Study questions on a minibinder for a YjgF-family protein

The target is a putative translation initiation inhibitor, a yjgF family protein from Alphaproteobacteria.

Target sequence: MSIIRKHSSERMSKINIHNGTIYFSGQVANDVTVGIKSQTQDCLKKIDALLLEAGSDRDNILSTTIFIRSMADFALMNEAWNEWIGPHEKPARACVEANMAREQILVEICIIAAVKNT

Starting binder sequence: QYSEAELEDEIDFIQEQLEDMEEMIQILMRVLRRLEKKRKRRSRSKRGGGGEEEEEIEEEMEFVERMLEDQLKQYRRARRRLEELLRAASQ

In silico complex, binder last:
């Protein structure tokens, strides 16, 4: 099956769809001057927009990888995640410590989802 | 207190973020247009009994509208921050 690519730049696509599975580019906050909870909330809002654009939603997320700069922020990041995922279906999830491209980036979230069938 | 190198780096970063925000605004606008077309099709249905489905579309449109407003606010803040850094770099 062919790959649908949406919102491509010189280096990457924000959305790739293949056989009903959607691969999203990693998302970081628009404002990296704020703390971990606000940065996480911002990432998740951007993910909502991309999910809708790709024909998916929070209930159809398959996998989530969260890169966090420091595990000291794990609890506050989870507060934002738990509020956002709420009553929705839960994806497979990992959270690991990593150095993102800039020191101010406290969190980066990578999502794989399924296209909604119905 | 930023050095010249730190100012250039922050300017580059904010410019990248502004480009990303512009694309996200376009995405949200496209999503909203698709929902509006969907609402118009449902309101013209012969059945007439689609009140719950139309209400769901309206709720989703409100959700997308709020995301768009928030993204626009963030975009304007980032524009102002860029202008501040450009002025600082010219001194």
């Amino acid at each position: 099956m062919s790959i649908i690519r949406k919102h491509s730049s010189e280096r990457m696509s924000k959305i790739n769809i293949h056989n009903g599975t959607i691969y999203f580019s990693g998302q970081v906050a628009n404002d990296v001057t704020v703390g971990i909870k606000s940065q996480t909330q911002d990432c998740l809002k951007k993910i909502d927009a991309l999910l809708l654009e790709a024909g998916s939603d929070r209930d159809n997320i398959l996998s989530t990888t969260i890169f966090i700069r420091s595990m000291a922020d794990f609890a506050l990041m989870n507060e934002a995640w738990n509020e956002w995922i709420g009553p929705h279906e839960k994806p497979a999830r990992a959270c690991v410590e990593a150095n993102m491209a800039r020191e101010q980036i406290l969190v980066e979230i990578c999502i794989i989802a399924a296209v909604k069938n119905t | 207190q930023y050095s010249e190198a730190e100012l250039e780096d922050e300017i580059d970063f904010i410019q990248e973020q502004l480009e990303d925000m512009e694309e996200m605004i376009q995405i949200l606008m496209r999503v909203l247009r698709r929902l509006e077309k969907k609402r118009k099709r449902r309101s013209r249905s012969k059945r007439g009994g689609g009140g719950e489905e139309e209400e769901e579309i309206e709720e989703e449109m409100e959700f997308v509208e709020r995301m768009l407003e928030d993204q626009l606010k963030q975009y304007r803040r980032a524009r102002r921050r860029l202008e501040e850094l450009l002025r600082a770099a010219s001194q």

No binding has been measured here: every structure, and every effect on binding, is a computational prediction.

Evaluate how E23D affects this binder compared with the parent, which here is the starting design. Prediction: it probably matches the parent, which is kept. Position 23 is on the binder's helix 1. E23 hydrogen-bonds to target H7 and packs against H7 and K14. The shorter D23 loses H7 but forms a salt bridge with K14 while still packing on it. The likely reason for the tie is that the acid survives, so one polar contact replaces another.

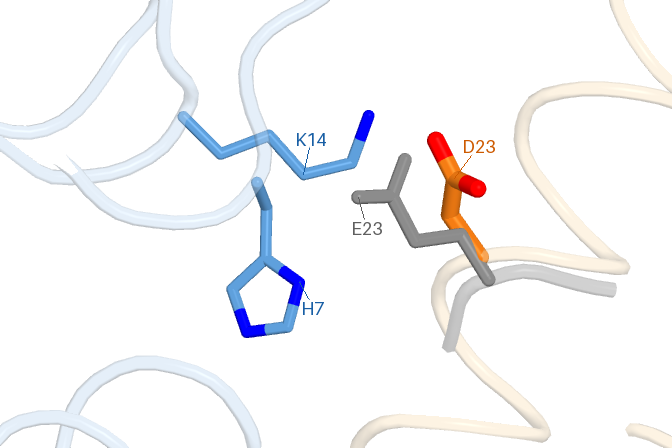
Close-up of E23D, with the old side chain in gray, the new one in orange, and target residues H7 and K14 in blue. Throughout, dashed lines are the polar contacts of just the one model drawn; a bond that most other predictions lack is treated as absent in the text.

Relative to the parent, is the E23L variant a tighter or a looser binder of the target? Prediction: looser, so the parent stays. L23 still packs against target H7 and K14, but the hydrogen bond from E23 to H7 is gone. Elsewhere, binder I27 gains packing on target A49 and Q74 loses its packing on N30. Leucine has no polar group to offer a histidine and a lysine, which probably explains the loss.

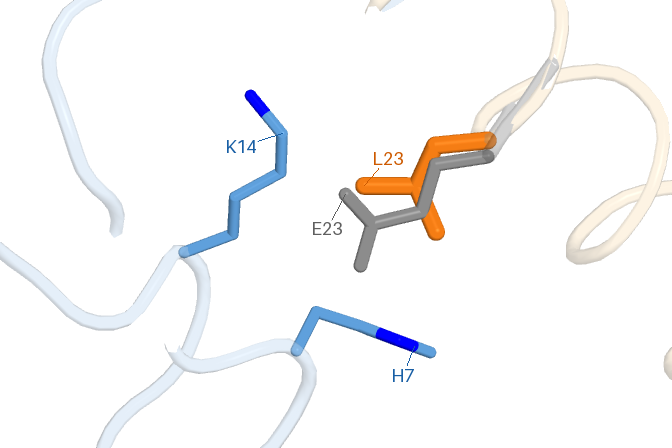
Close-up of E23L beside target residues H7 and K14.

Would F13E and E23Y together likely compromise the hold of the binder on the target? Prediction: yes, and severely; the parent is retained. Both positions are on helix 1. F13 packs on target V32 and R102; E13 gives up V32 but forms a salt bridge with R102. Y23 keeps the packing on H7 and K14 without E23's hydrogen bond to H7. Binder D9 loses its salt bridge with R102, D20 loses its salt bridge with K46, and Q17 loses a hydrogen bond to the backbone of A29. One possible reading is that E13 competes with D9 for the same arginine. The two mutations cannot be judged separately.

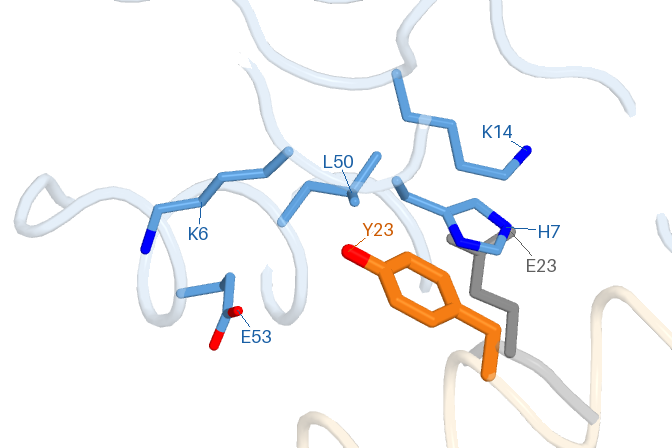
Close-up of E23Y with target residues K6, H7, K14, L50 and E53.

Evaluate how M24K combined with R34D affects this binder compared with the parent. Prediction: it probably underperforms by a wide margin, and the parent stands. On helix 1, M24 packs on target K46 and L50, while R34 forms a salt bridge with E53 and hydrogen bonds to the backbone of L52 and E53. Neither new side chain can be placed with confidence, so its contacts are unknown. Charge offers a plausible reason: K24 would bring a positive charge towards K46, and D34 a negative one towards E53. How much each contributes is unclear.

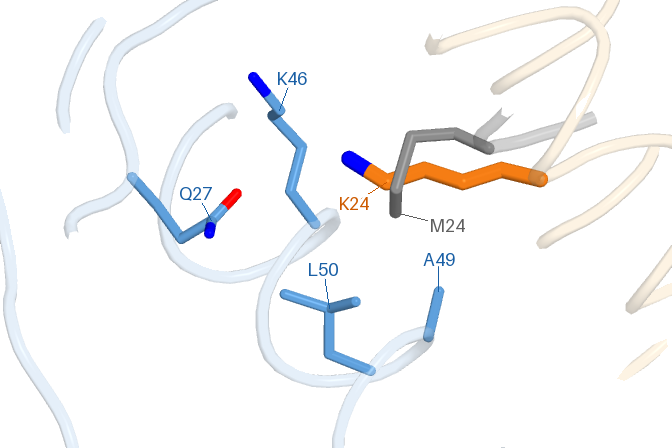
Close-up of M24K with target residues Q27, K46, A49 and L50.

Relative to the parent, is the E16A variant a tighter or a looser binder of the target? Prediction: neither; affinity matches the parent, which is unchanged. E16 is on helix 1 but has no lasting contact with the target, and A16 has none either. With no contact to lose, the mutation probably has little to act on.

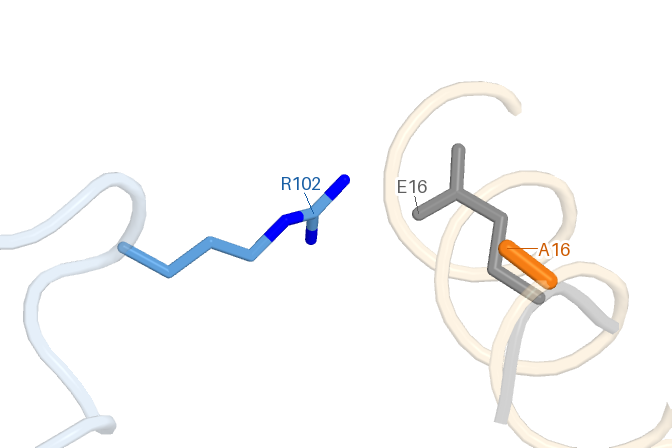
Close-up of E16A, with target residue R102 shown.

Would L28V and M67R together likely compromise the hold of the binder on the target? Prediction: yes, likely compromising it, so neither is carried forward. L28, on helix 1, packs on target A49, and the smaller V28 hardly reaches it. M67, on helix 2, packs on D48; R67 leans on K45 instead, placing two positive charges close together. Binder M24 gains packing on K14, but Q71 loses its hydrogen bond to N30. Lost bulk at 28 and charge repulsion at 67 could both contribute, and this design does not separate them.

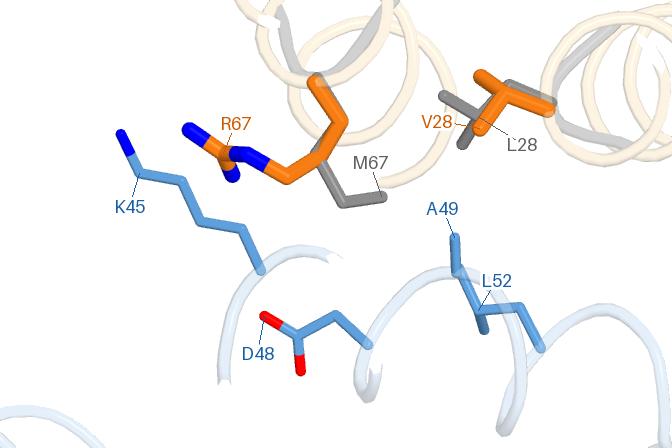
Close-up of M67R and L28V with target residues K45, D48, A49 and L52.

Evaluate how E23P affects this binder compared with the parent. Prediction: it probably underperforms, and the parent is kept. P23 packs on target K14 only, without E23's hydrogen bond to H7 or its packing there. Although binder M24 gains packing on K14, Q17 loses a hydrogen bond to the backbone of A29, V31 loses its packing on E53, and R34 loses a hydrogen bond to the backbone of E53. Proline tends to disturb helices, which may be why losses appear along helix 1.

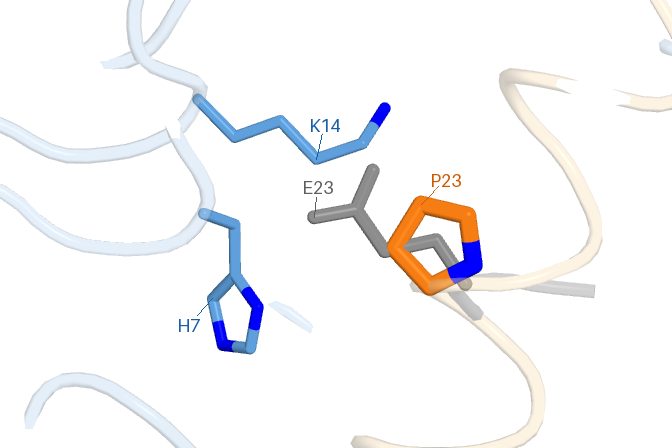
Close-up of E23P beside target residues H7 and K14.

Relative to the parent, is the variant with V31P and R34N a tighter or a looser binder of the target? Prediction: much looser; the parent remains. V31 packs on target L52 and E53, while P31 keeps only L52. R34's salt bridge with E53 and its hydrogen bonds to the backbone of L52 and E53 disappear, and N34 makes no steady contact. Losing the positive charge facing E53 is a likely factor, with the helix-disturbing proline possibly adding to it.

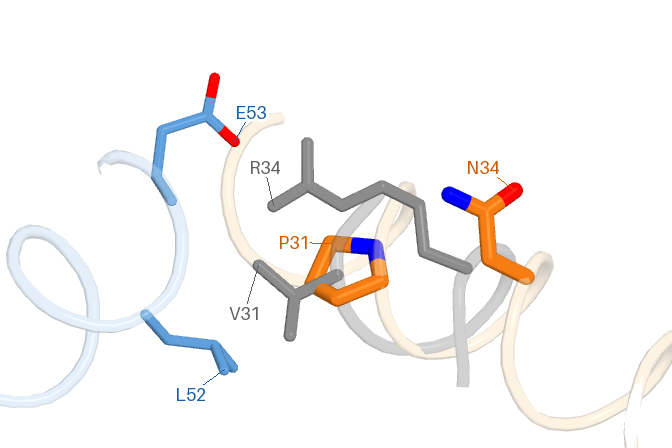
Close-up of V31P and R34N with target residues L52 and E53.

Would I27L likely compromise the hold of the binder on the target? Prediction: yes, badly, so the parent is unchanged. I27 is on helix 1 and packs on target H7 and E53. L27 keeps both and adds A49, so its own contacts do not explain the result. The losses lie elsewhere: binder R34 no longer hydrogen-bonds to the backbone of L52 and E53, and Q74 no longer packs on N30. Leucine is as large and greasy as isoleucine but differently branched, so shape may matter here.

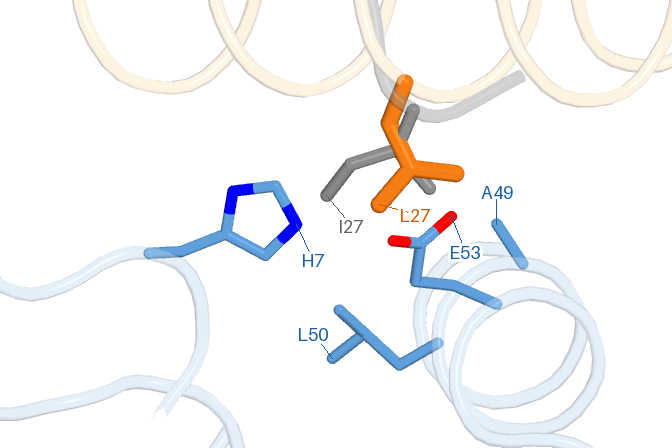
Close-up of I27L with target residues H7, A49, L50 and E53.

Evaluate how R30Q and V31K together affect this binder compared with the parent. Prediction: the pair probably underperforms, and the parent stays. R30 forms a salt bridge with target E53; the uncharged Q30 makes no steady contact. V31 packs on L52 and E53, and K31 keeps only L52. Some contacts appear: binder E10 hydrogen-bonds to Q104, F13 packs on I105, and M67 packs on A49. Others vanish: L28 leaves A49, and R34 loses its hydrogen bonds to the backbone of L52 and E53. The lost charge pairing with E53 is a probable cause, though the share of each mutation is unknown.

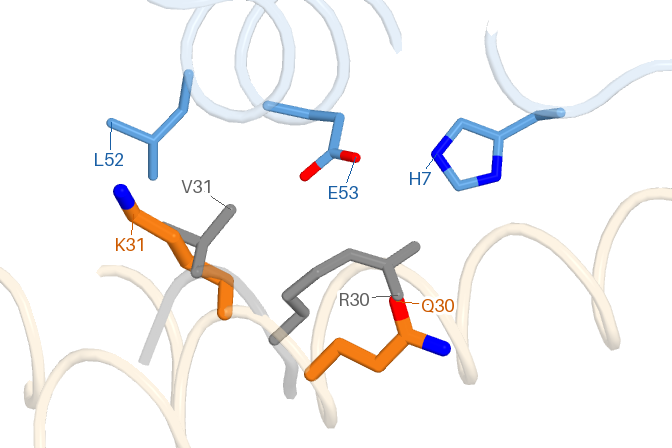
Close-up of V31K and R30Q with target residues H7, L52 and E53.

Relative to the parent, is the R34N variant a tighter or a looser binder of the target? Prediction: looser, so the parent is retained. Here the mutation stands alone. R34 sits near target K6, a like charge, yet it also forms a salt bridge with E53 and hydrogen bonds to the backbone of L52 and E53. N34 makes no steady contact. Asparagine is shorter and uncharged, so it probably cannot replace the arginine's pairing with E53.

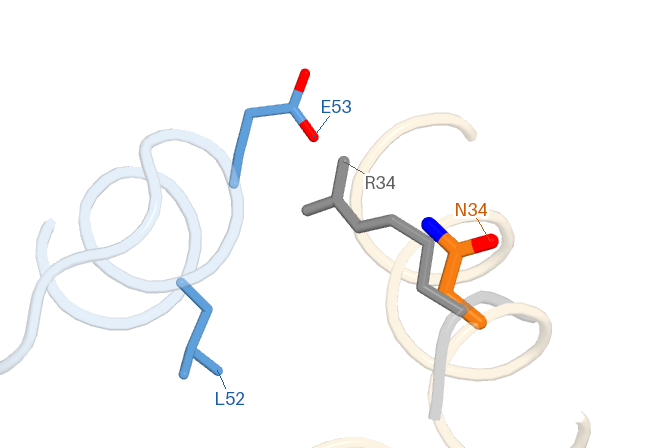
Close-up of R34N beside target residues L52 and E53.

Would E60Q likely compromise the hold of the binder on the target? Prediction: unlikely; the hold would probably tighten, and this design becomes the new parent. E60, on helix 2, only grazes target L52, whereas Q60 packs on it. Binder F63 also gains packing on K45 and A49, and E16 gains a salt bridge with R102. In exchange, Q17 loses a hydrogen bond to the backbone of A29, and L28's packing on A49 weakens. A neutral side chain probably suits a greasy leucine better than a charged one.

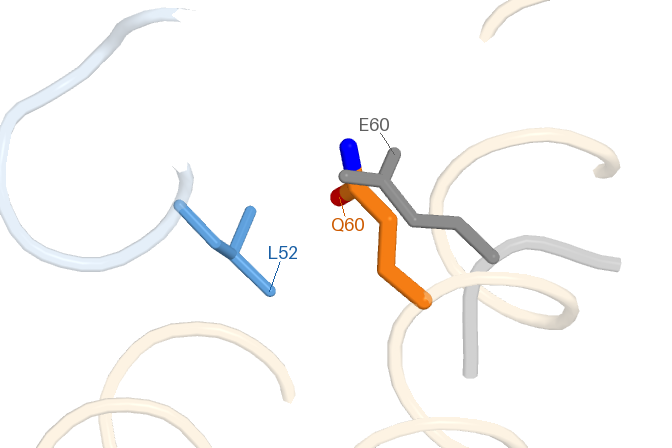
Close-up of E60Q beside target residue L52.

Evaluate how F63L affects this binder compared with the parent, which now carries Q60. Prediction: it probably underperforms, leaving the parent in place. F63, on helix 2, packs on target K45, D48, A49 and L52; L63 makes no steady contact with any of them. Nearby, Q60 loses L52, and M67 gives up K45 and K46 while gaining D48. L28 regains A49. The smaller leucine, without an aromatic ring, probably cannot cover the same surface.

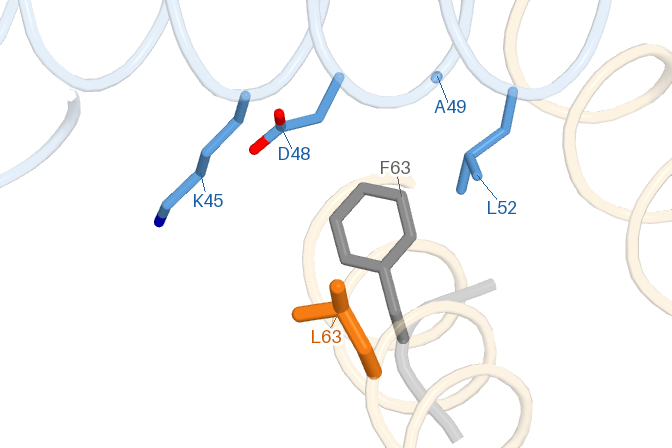
Close-up of F63L with target residues K45, D48, A49 and L52.

Relative to the parent, is the variant with F13V and Q71L a tighter or a looser binder of the target? Prediction: looser, so the parent is kept. F13 packs on target V32 and R102, while the smaller V13 reaches only R102. On helix 2, Q71 hydrogen-bonds to N30; L71 merely brushes against it. Binder D9 also loses its backbone hydrogen bond to R102, and Q74 loses its packing on N30. Reduced size at 13 and lost polarity at 71 both fit the result, but it cannot be divided between them.

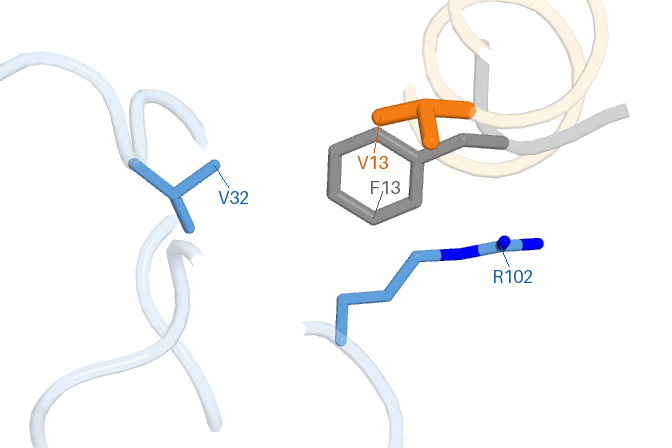
Close-up of F13V beside target residues V32 and R102.

Would L72Q likely compromise the hold of the binder on the target? Prediction: unlikely; the hold probably stays the same, and so does the parent. Position 72 is on helix 2, and neither L72 nor Q72 has a steady contact with the target. The switch from greasy to polar therefore probably goes unnoticed at the interface.

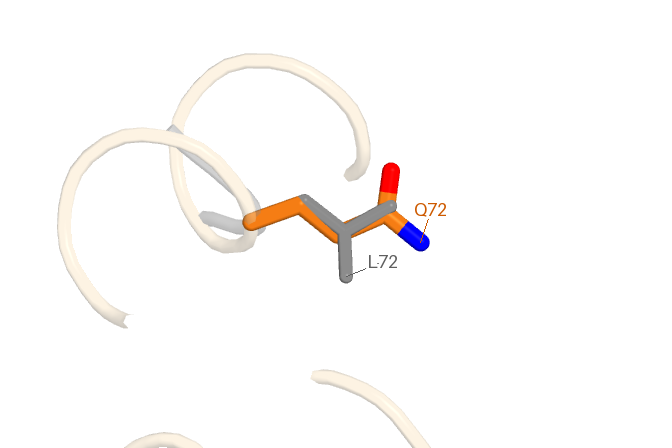
Close-up of L72Q, where no target residue is close enough to be drawn.

Evaluate how G51A and F63L together affect this binder compared with the parent. Prediction: the pair probably underperforms, and the parent remains. Neither G51 nor A51 steadily touches the target. F63 again gives up its packing on target K45, D48, A49 and L52, with the same changes nearby as when F63L is made alone. The loss of the aromatic ring is thus the likelier cause, and G51A shows no contact that would offset it.

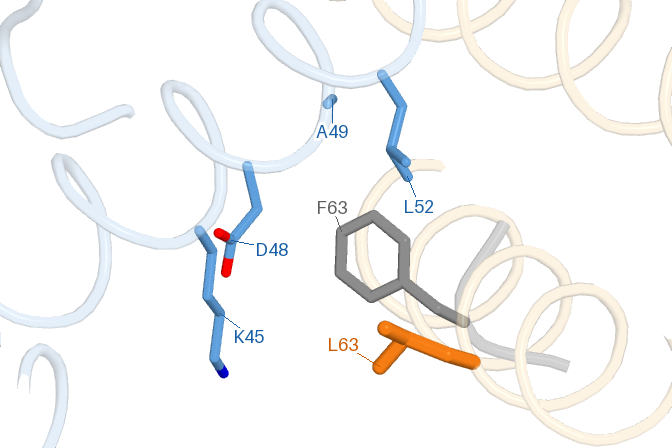
Close-up of F63L, from the design that also carries G51A, with target residues K45, D48, A49 and L52.

Relative to the parent, is the L28F variant a tighter or a looser binder of the target? Prediction: much looser, so the parent stays. L28 only lightly touches target A49 in this parent, and F28 packs on it properly. Binder M24 also gains K14. However, Q60 loses L52, and F63 loses K45 and A49. The larger aromatic side chain may crowd its neighbours, costing more than it adds.

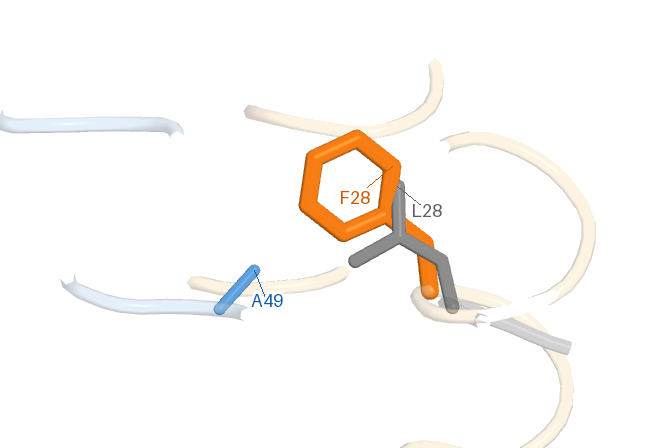
Close-up of L28F beside target residue A49.

Would M67L and Q71K together likely compromise the hold of the binder on the target? Prediction: unlikely; the hold would probably tighten, and both mutations are carried forward. Both are on helix 2. M67 packs on target K45, K46 and A49, while L67 keeps only K45. K71 retains Q71's hydrogen bond to N30 and adds a salt bridge with D42. Binder D20 gains a hydrogen bond to N30, I27 gains packing on A49, and Q17 trades a bond to N30's backbone for one to its side chain. Contacts to R102 from D9's backbone and from E16 are lost. The new opposite-charge pair with D42 is a plausible reason, but the mutations are not tested apart.

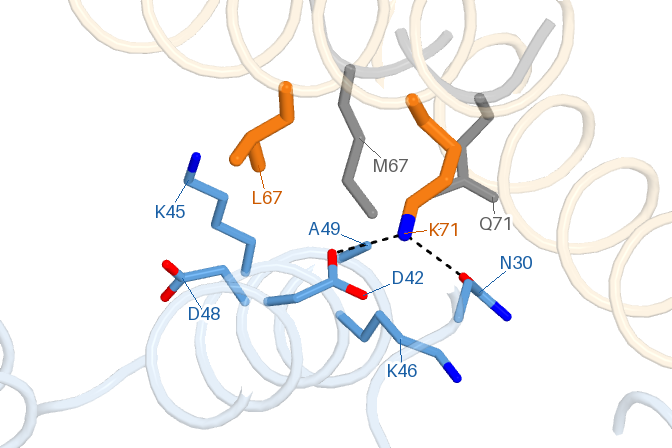
Close-up of M67L and Q71K with target residues N30, D42, K45, K46, D48 and A49.

This last design is the overall best, predicted to bind far better than the starting one. It carries E60Q, M67L and Q71K.

Final binder sequence: QYSEAELEDEIDFIQEQLEDMEEMIQILMRVLRRLEKKRKRRSRSKRGGGGEEEEEIEEQMEFVERLLEDKLKQYRRARRRLEELLRAASQ

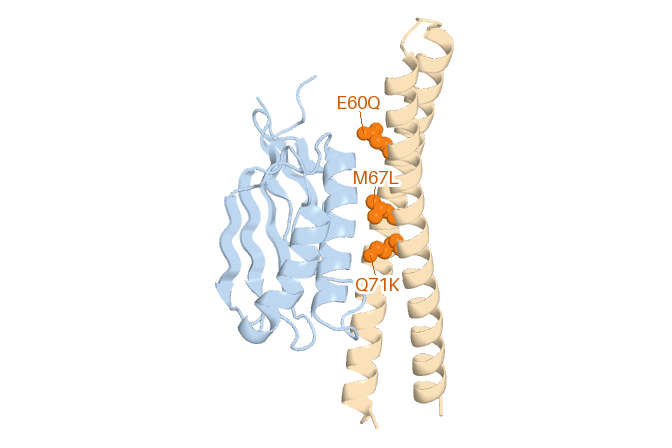
The whole final complex, with the target in pale blue, the binder in pale orange, and the side chains that differ from the start as orange spheres.

What does this target want from a binder? The predictions favor a helix 1 that places an acid at 23, near target H7 and K14: E and D score alike there, while L and P both lose. They favor R at 34, facing E53, since N alone weakens the predicted hold. They favor I at 27 over L, and L at 28 over the bulkier F. An aromatic F at 13 looks useful beside V32 and R102, and R30 and V31 look worth keeping near E53 and L52, but those positions change only in pairs, so the evidence is weaker.

On helix 2, the predictions favor aromatic F at 63 over L, and neutral Q at 60 over E. K at 71, opposite D42, looks promising together with L at 67, though their shares are unknown. The binder's D9, D20 and D70 pair with target R102, K14, K46 and K45; they are never varied, so their importance is only inferred. Positions 16 and 72 appear tolerant of the single changes tried.

The main things to avoid are removing the charge that faces E53, putting a positive side chain near K45 or K46, placing proline within helix 1, and assuming that a bigger side chain or an extra contact means a better predicted binder.